The starting design is a helical minibinder of 69 residues, set against the tRNA threonylcarbamoyladenosine biosynthesis protein TsaE from Alphaproteobacteria.

Target sequence: MVLSSSHRCSDLAATGSLAAAVAEHLKIGDVVLLDGPIGAGKTHFVSALAAALGSSDQVTSPTYTIMHYYEASAGQLLHVDAYRLSGIGEYRDLGMDELAPEAITAVEWGERVAGAHPEHLSLRFAFVAGDDDARSVTIKASGSRWQSVVGTTQEAT

Starting binder sequence: QKRRLSPERIARHQLYANVKRLPPELRKRVLRVLERSSPSEIRKITKKLQKAKSDEEVEKAFKEFLKAR

In silico complex, binder last:
């Protein structure tokens, strides 16, 4: 199924439905980068993603611990928050060159380390003026893996 | 393929990312205990760390890990 490059998620449940749609395309070795301001829904998206991948683990923000992992029926989900990392060097020092090929990886503040993952799916969350519950989500493909997955504009309800 | 990825290996990467942020004296003690820790002990401490909501809670989790030794 093709993902729209632009989504308007009316609430957290719609953000969760987007996560389930993204999960349908994910395989071991895939990387998803999540960007957007604090409170825009990045960690909630990861929680819904983990559930869609078959995890019953509690998803929590790795701001202070940098990296969490969740066991899922589809494999291991790595959850990284790059906000406190100095850059790609420190990211690689986590062992990501060894780990990312063997897991599904979601990186909050992922633009900071995008150069480590030439093939990735990028989601950018933004607030919607005048609607505190809604979020705008822009999806961009990087690399041939994702080129055919991202297509025409579609709004999530 | 299973030999290349295990929950313990992932957990050790998470642990070492956090251990290097500890005060030096605590860091040395934790590293020494981690070297002798079983796979199940490693996974238990990493799951506890995933509940931490501050640098203080991270440090507390490691101190409790040392006490369980």
């Amino acid at each position: 199924m093709v993902l729209s490059s632009s989504h308007r998620c009316s609430d957290l449940a719609a953000t969760g439905s987007l996560a389930a749609a993204v999960a349908e395309h994910l395989k071991i070795g895939d990387v998803v980068l999540l960007d957007g301001p604090i409170g825009a829904g990045k960690t909630h998206f990861v929680s819904a993603l983990a559930a869609a991948l078959g995890s019953s683990d509690q998803v929590t923000s790795p701001t202070y611990t940098i990296m969490h992992y969740y066991e899922a029926s589809a494999g291991q989900l790595l959850h990284v928050d790059a906000y406190r990392l100095s850059g790609i060097g420190e990211y690689r020092d986590l062992g990501m060159d060894e780990l990312a090929p063997e897991a599904i990886t979601a990186v909050e503040w992922g633009e900071r380390v995008a150069g480590a993952h030439p093939e990735h799916l990028s989601l950018r969350f933004a607030f919607v003026a005048g609607d505190d519950d809604a979020r705008s989500v822009t999806i961009k493909a990087s690399g041939s893996r994702w080129q055919s997955v991202v297509g025409t504009t579609q709004e999530a309800t | 393929q299973k030999r290349r990825l295990s929950p313990e290996r992932i957990a050790r990467h998470q642990l070492y990312a956090n251990v290097k942020r500890l005060p030096p004296e605590l860091r040395k003690r934790v590293l020494r205990v981690l070297e002798r820790s079983s796979p199940s002990e490693i996974r238990k401490i990493t799951k506890k760390l995933q509940k931490a909501k501050s640098d203080e809670e991270v440090e507390k989790a490691f101190k409790e890990f040392l006490k369980a030794r």

The binder's first helix lies across the target strand carrying Met67, His68 and Tyr69, and reaches nearby Leu94, Leu99 and Glu102. Its third helix meets the same strand through Thr46, Lys47 and Gln50, while Asp55 in the fourth pairs with target Arg84. All structures and outcomes here are computed, not measured, with binding effects estimated by scoring modelled interfaces.

Each variant is built on the parent, meaning the best design so far.

## Position 14

What does Gln14→Leu do in the first helix? It is predicted to improve binding, and this variant becomes the parent. Glutamine rests against target Met67 and hydrogen-bonds to its backbone. Leucine gives up that bond but lies against both Met67 and His68, suggesting that nonpolar coverage of the strand is worth more here.

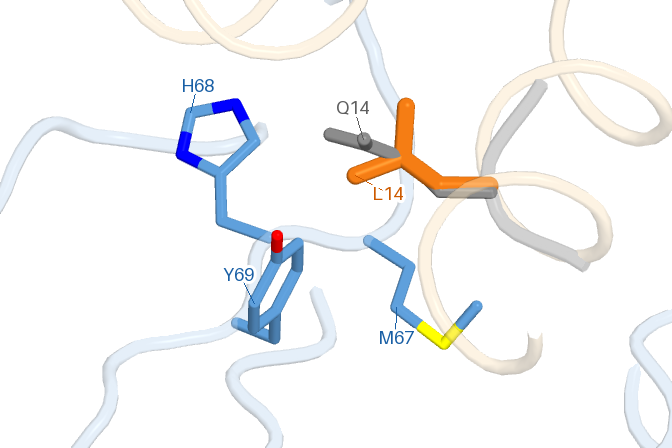
Gln14→Leu, with the old side chain gray, the new one orange, and target Met67, His68 and Tyr69 blue. These views use one predicted model apiece and draw its polar contacts as dashes; the text counts only contacts that most of the models share.

## Positions 2 and 52

How do Lys2→Arg and Ala52→His fare together? The variant scores below the parent and is set aside. Neither side chain at position 2 holds a lasting contact, and loop residue 52 only grazes target Thr65 in either form. The contacts do not explain the drop.

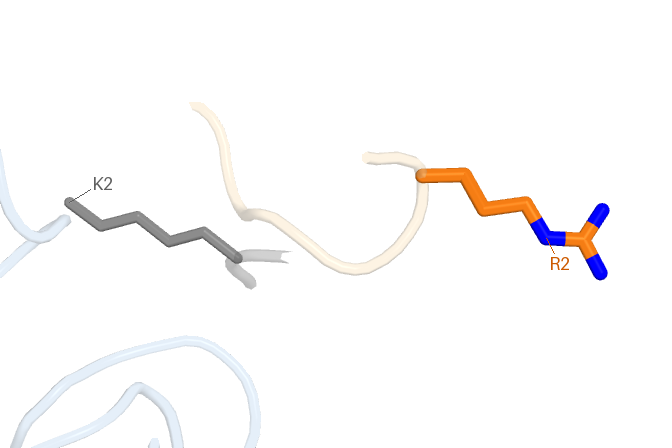
Lys2→Arg, with the old binder laid onto the new pose and no target residue near enough to draw.

## Positions 9 and 13

What if the first helix takes Arg9→Asn and His13→Thr? The pair is expected to hurt binding badly. Asn9 loses the arginine's salt bridge to target Glu98. Thr13 still meets target Leu99 but lacks the histidine's hydrogen bond to the Leu94 backbone. The shorter side chains probably lack reach, though either replacement could dominate.

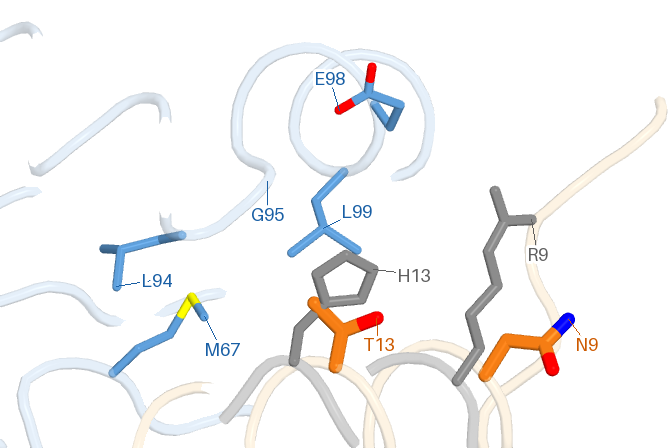
His13→Thr and Arg9→Asn beside target Leu94, Glu98 and Leu99.

## Positions 16, 49 and 55

Where do Tyr16→Gln, Leu49→Phe and Asp55→Ser leave the design? They are predicted to impair binding. Position 16 stays out of steady contact, and Phe49 settles against target Thr65, which leucine only brushes. Serine, however, cannot keep the aspartate's salt bridge to target Arg84, a plausible cost that this variant does not isolate.

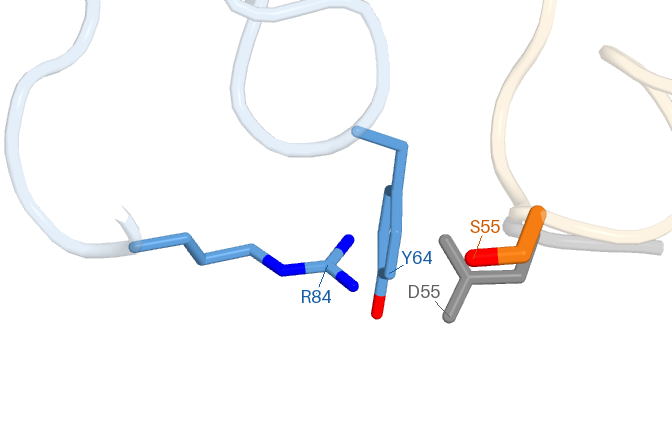
Asp55→Ser beside target Tyr64 and Arg84.

## Positions 9, 13 and 55

And Arg9→Asn with His13→Ala and Asp55→His? This variant scores far below the parent. The links to target Glu98 and the Leu94 backbone vanish again. His55 leans on target Tyr64 and hydrogen-bonds to Arg84 in place of the salt bridge. The repeated large loss points toward binder positions 9 and 13, without separating them.

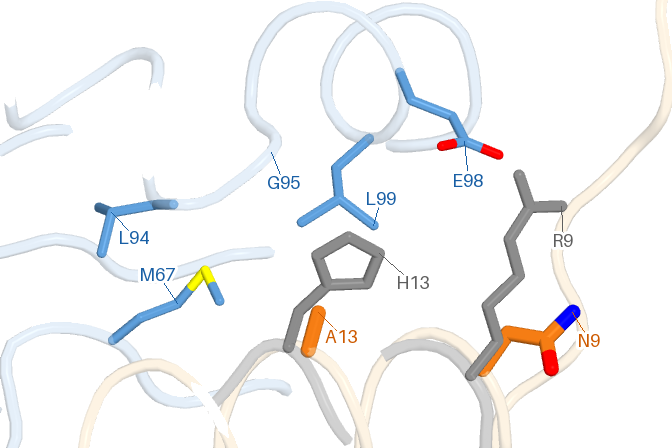
His13→Ala and Arg9→Asn near target Leu94, Glu98 and Leu99.

## Positions 7, 50 and 54

What comes of Pro7→Val, Gln50→Leu and Ser54→Tyr? They are predicted to impair binding severely. The variant cannot be placed reliably on the target, so its contacts are unknown. In the parent, Pro7 touches target Tyr69, Ser54 skims Tyr64, and Gln50 lies against His68 while hydrogen-bonding to the Tyr69 backbone. Leucine's side chain cannot make that bond, which may contribute.

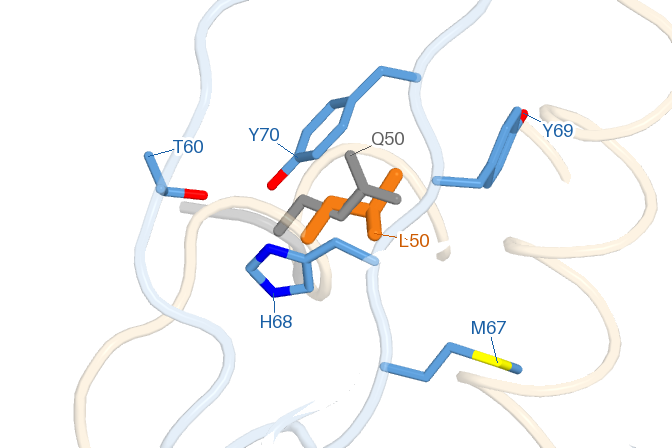
Gln50→Leu, laid onto the earlier design's pose, with target Thr60, His68 and Tyr69.

## Positions 5 and 50

How does the design respond to Leu5→Ser and Gln50→Asn? It scores far below the parent. Ser5 gives up the leucine's packing against target Leu99 and Glu102. Asn50 keeps its main-chain bond to target Thr60 and its contact with His68, but loses the bond to the Tyr69 backbone. An amide one carbon shorter apparently cannot reach, although either replacement may account for the drop.

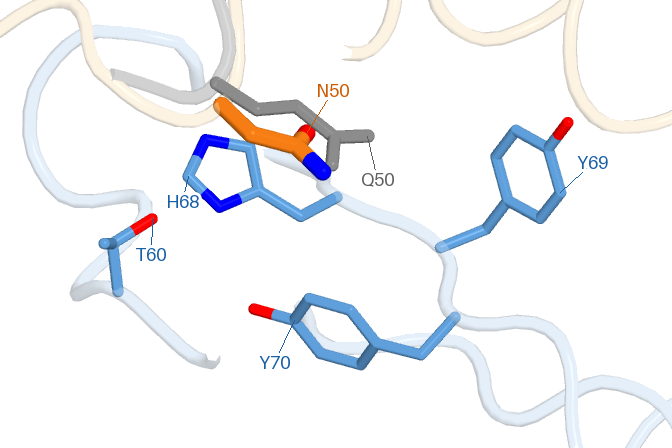
Gln50→Asn among target Thr60, His68, Tyr69 and Tyr70.

## Positions 7, 14 and 16

What about Pro7→Tyr, Leu14→His and Tyr16→His, all in the first helix? They are expected to hurt binding greatly, and no trustworthy pose emerges. The parent's Pro7 and Leu14 sit on the target strand, whereas Tyr16 has no regular partner. A bulky ring at 7 or a polar one at 14 might disturb that fit, but this is conjecture.

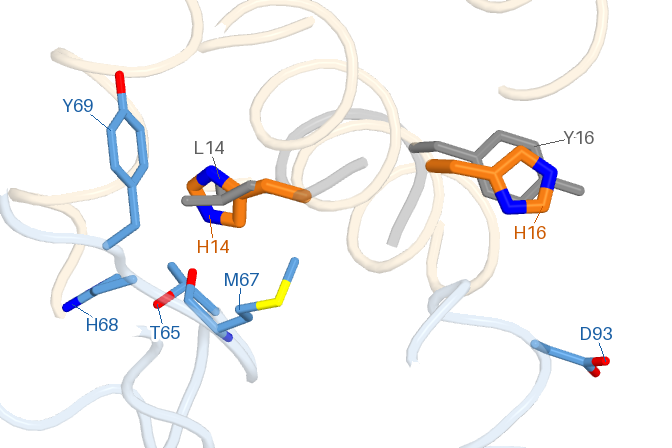
Leu14→His and Tyr16→His with target Met67, His68, Tyr69 and Asp93.

## Positions 3, 11 and 55

Which way do Arg3→Phe, Ala11→Arg and Asp55→Ser move the prediction? The variant scores far below the parent. Position 3 remains at the fringe of target Glu102. Arg11 keeps the alanine's contact with target Tyr69 and adds a salt bridge to Glu71, while Ser55 again forfeits the one to Arg84. A new charge pair is thus no guarantee of a better design.

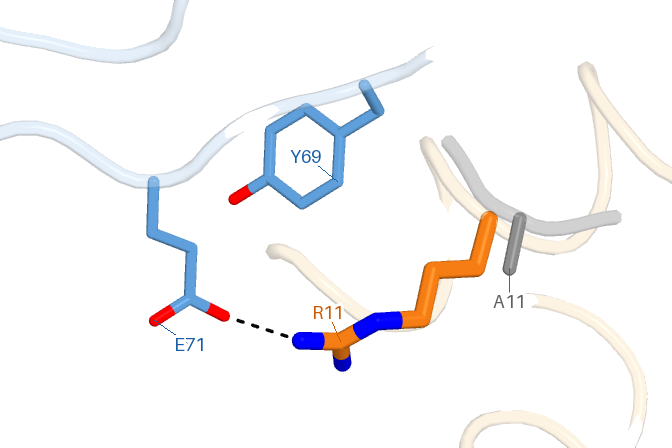
Ala11→Arg beside target Tyr69 and Glu71.

## Position 3

What does Arg3→Met do alone? It scores about level with the parent, which is kept. Both side chains merely brush target Glu102, so the charge at this position seems to matter little in this pose.

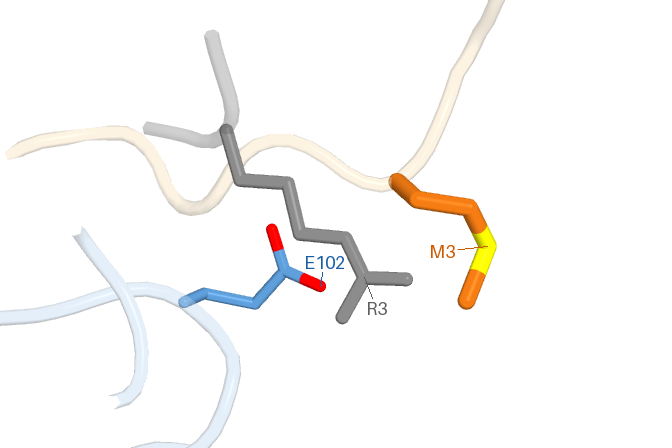
Arg3→Met near target Glu102, with the old binder laid onto the new pose.

## Positions 6, 7 and 21

What follows from Ser6→Val, Pro7→Ala and Arg21→Lys? Together they are expected to help binding, and all three are carried forward. Val6 nestles against target Gln76 and Glu102, where serine has no lasting contact, and Ala7 touches Gln76 as well as Tyr69. Lys21 trades contact with target Ile66 for a hydrogen bond to the Tyr64 backbone, still near the like charge of Arg84.

The start of the helix appears to resettle: binder Arg3 now bonds to target Ser73 and Gln76, while binder Leu5 leaves Leu99 and Glu102.

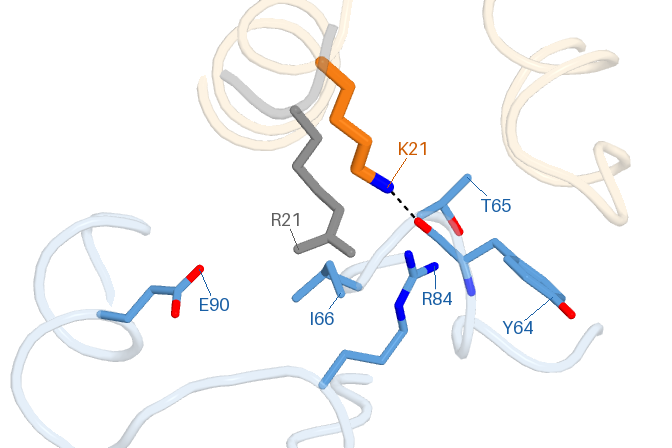
Arg21→Lys with target Tyr64, Ile66, Arg84 and Glu90.

## Positions 7, 13 and 43

How does this parent take Ala7→Lys, His13→Met and Arg43→Gln? The set is predicted to impair binding. Lys7 gains a salt bridge to target Glu71 but leaves Tyr69, while Gln43 loses the arginine's bridge to that same glutamate. Met13 meets target Leu99 as histidine does. Binder Arg3 and Val6 also let go of Gln76, which may add to the cost.

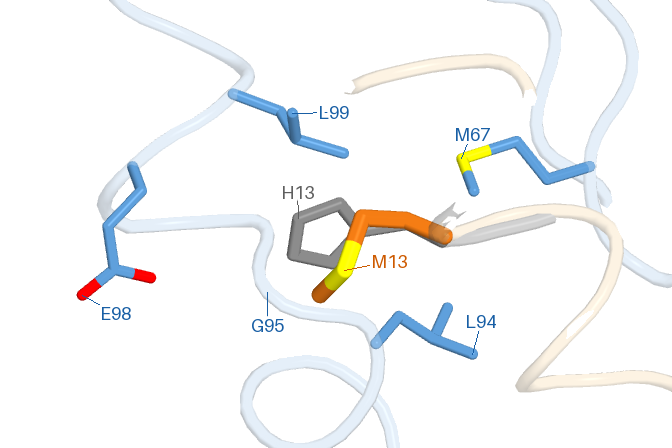
His13→Met near target Met67, Leu94 and Leu99.

## Position 50

What happens with Gln50→Arg by itself? It scores far below the parent. Arginine keeps the glutamine's contacts, adds packing against target Tyr70 and forms a salt bridge with Asp57. Meanwhile binder Lys47 loses its own bridge to Asp57, along with its packing and hydrogen bond at Tyr69. The longer, charged side chain seems to displace a useful neighbour.

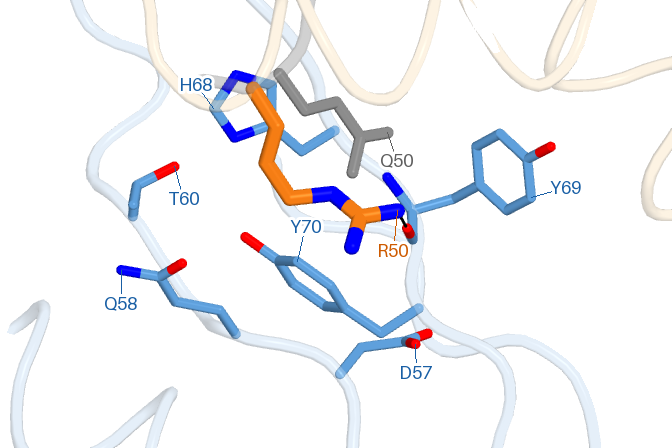
Gln50→Arg among target Asp57, Thr60, His68, Tyr69 and Tyr70.

## Position 6

What does Val6→Ser, a return to the starting residue, reveal? It is expected to hurt binding, so valine stays. Serine loses target Gln76 and scarcely reaches Glu102, and binder Arg3 loses its bonds to Ser73 and Gln76. This isolates a contribution from Val6, whose branched nonpolar side chain probably helps seat this end of the helix.

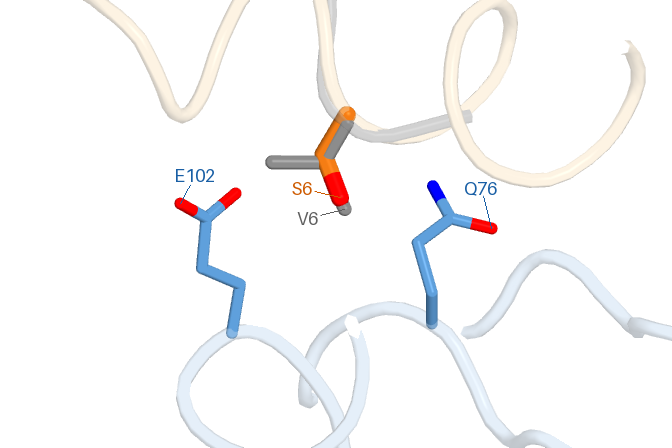
Val6→Ser beside target Gln76 and Glu102.

## Positions 2 and 58

Do the conservative replacements Lys2→Arg and Val58→Ile change anything? The variant scores above the parent and takes its place. Arg2 forms a salt bridge with target Glu102, where lysine has no steady partner. In the fourth helix, Ile58 fits against target Tyr64 and Thr65, whereas valine only grazes Thr65. Either may supply the gain. Arg2 finds no partner in the earlier variant, so its bridge may depend on the resettled helix.

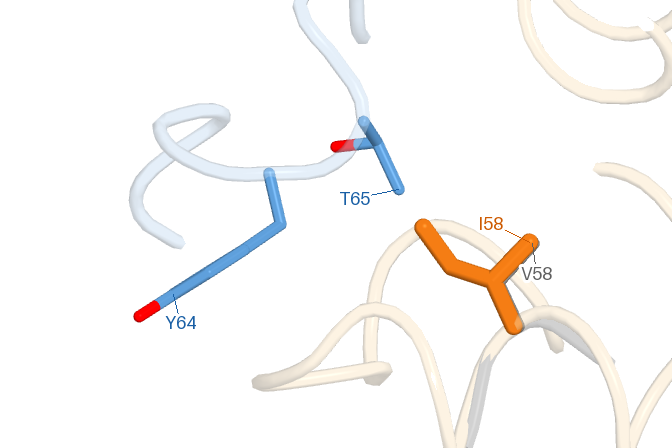
Val58→Ile beside target Tyr64 and Thr65.

## Positions 17, 50 and 58

What is the effect of Ala17→Val, Gln50→Ser and Ile58→Tyr? They are predicted to impair binding sharply, and the variant's placement is too uncertain to read contacts from. Serine is probably too short for glutamine's bond to target Tyr69. Larger residues might also crowd target Leu94 at position 17, or Tyr64 and Thr65 at 58.

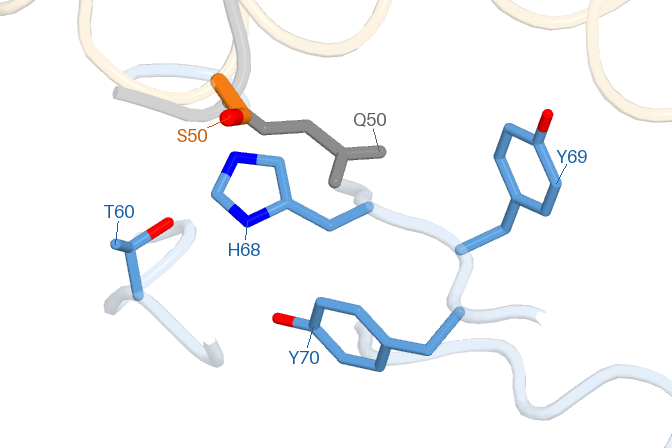
Gln50→Ser with target Thr60, His68, Tyr69 and Tyr70.

## Positions 3, 49 and 58

How do Arg3→Met, Leu49→Tyr and Ile58→Ser compare with the parent? The variant scores far below it. Met3 lies against target Ser73 and Gly75 but lacks the arginine's bonds to the Ala72 and Ser73 backbone. Tyr49 gains packing against target Thr65, while Ser58 surrenders the isoleucine's packing and binder Asn18 loses its bond to Thr65. The loss may arise at either end of the interface, or both.

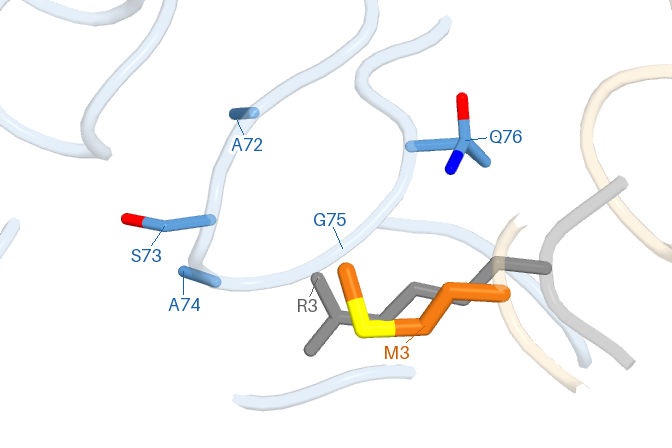
Arg3→Met beside the target stretch from Ala72 to Gln76.

## What the target wants

The best design overall carries Lys2→Arg, Ser6→Val, Pro7→Ala, Gln14→Leu, Arg21→Lys and Val58→Ile. It scores far above the start, with a confidently predicted interface.

Final binder sequence: QRRRLVAERIARHLLYANVKKLPPELRKRVLRVLERSSPSEIRKITKKLQKAKSDEEIEKAFKEFLKAR

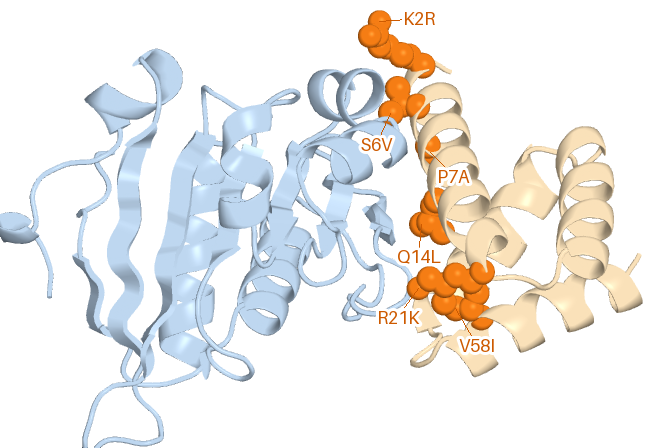
The final complex, with the target pale blue, the binder pale orange and side chains that differ from the start as orange spheres.

The predictions favor a first helix with a compact nonpolar face. Leu14 against target Met67 and His68, and Val6 against Gln76 and Glu102, each have support from a single replacement. Binder Ala7, Ile10 and Ala11 cover target Tyr69, and Ile58 extends the packing to Tyr64 and Thr65.

Around that face, they favor complementary charges: binder Arg2 and Arg9 with target Glu102, Arg43 with Glu71, Lys47 with Asp57, and Asp55 with Arg84. The evidence for these, and for His13 against target Leu99, is less direct, coming mostly from combined replacements.

At binder position 50 they favor glutamine, which reaches the target's Tyr69 backbone while leaving Lys47 in place; every variant that alters it scores far lower. They also weigh against shortening positions 9 and 13 together, putting serine at the packing positions, and adding a salt bridge at the expense of an existing one.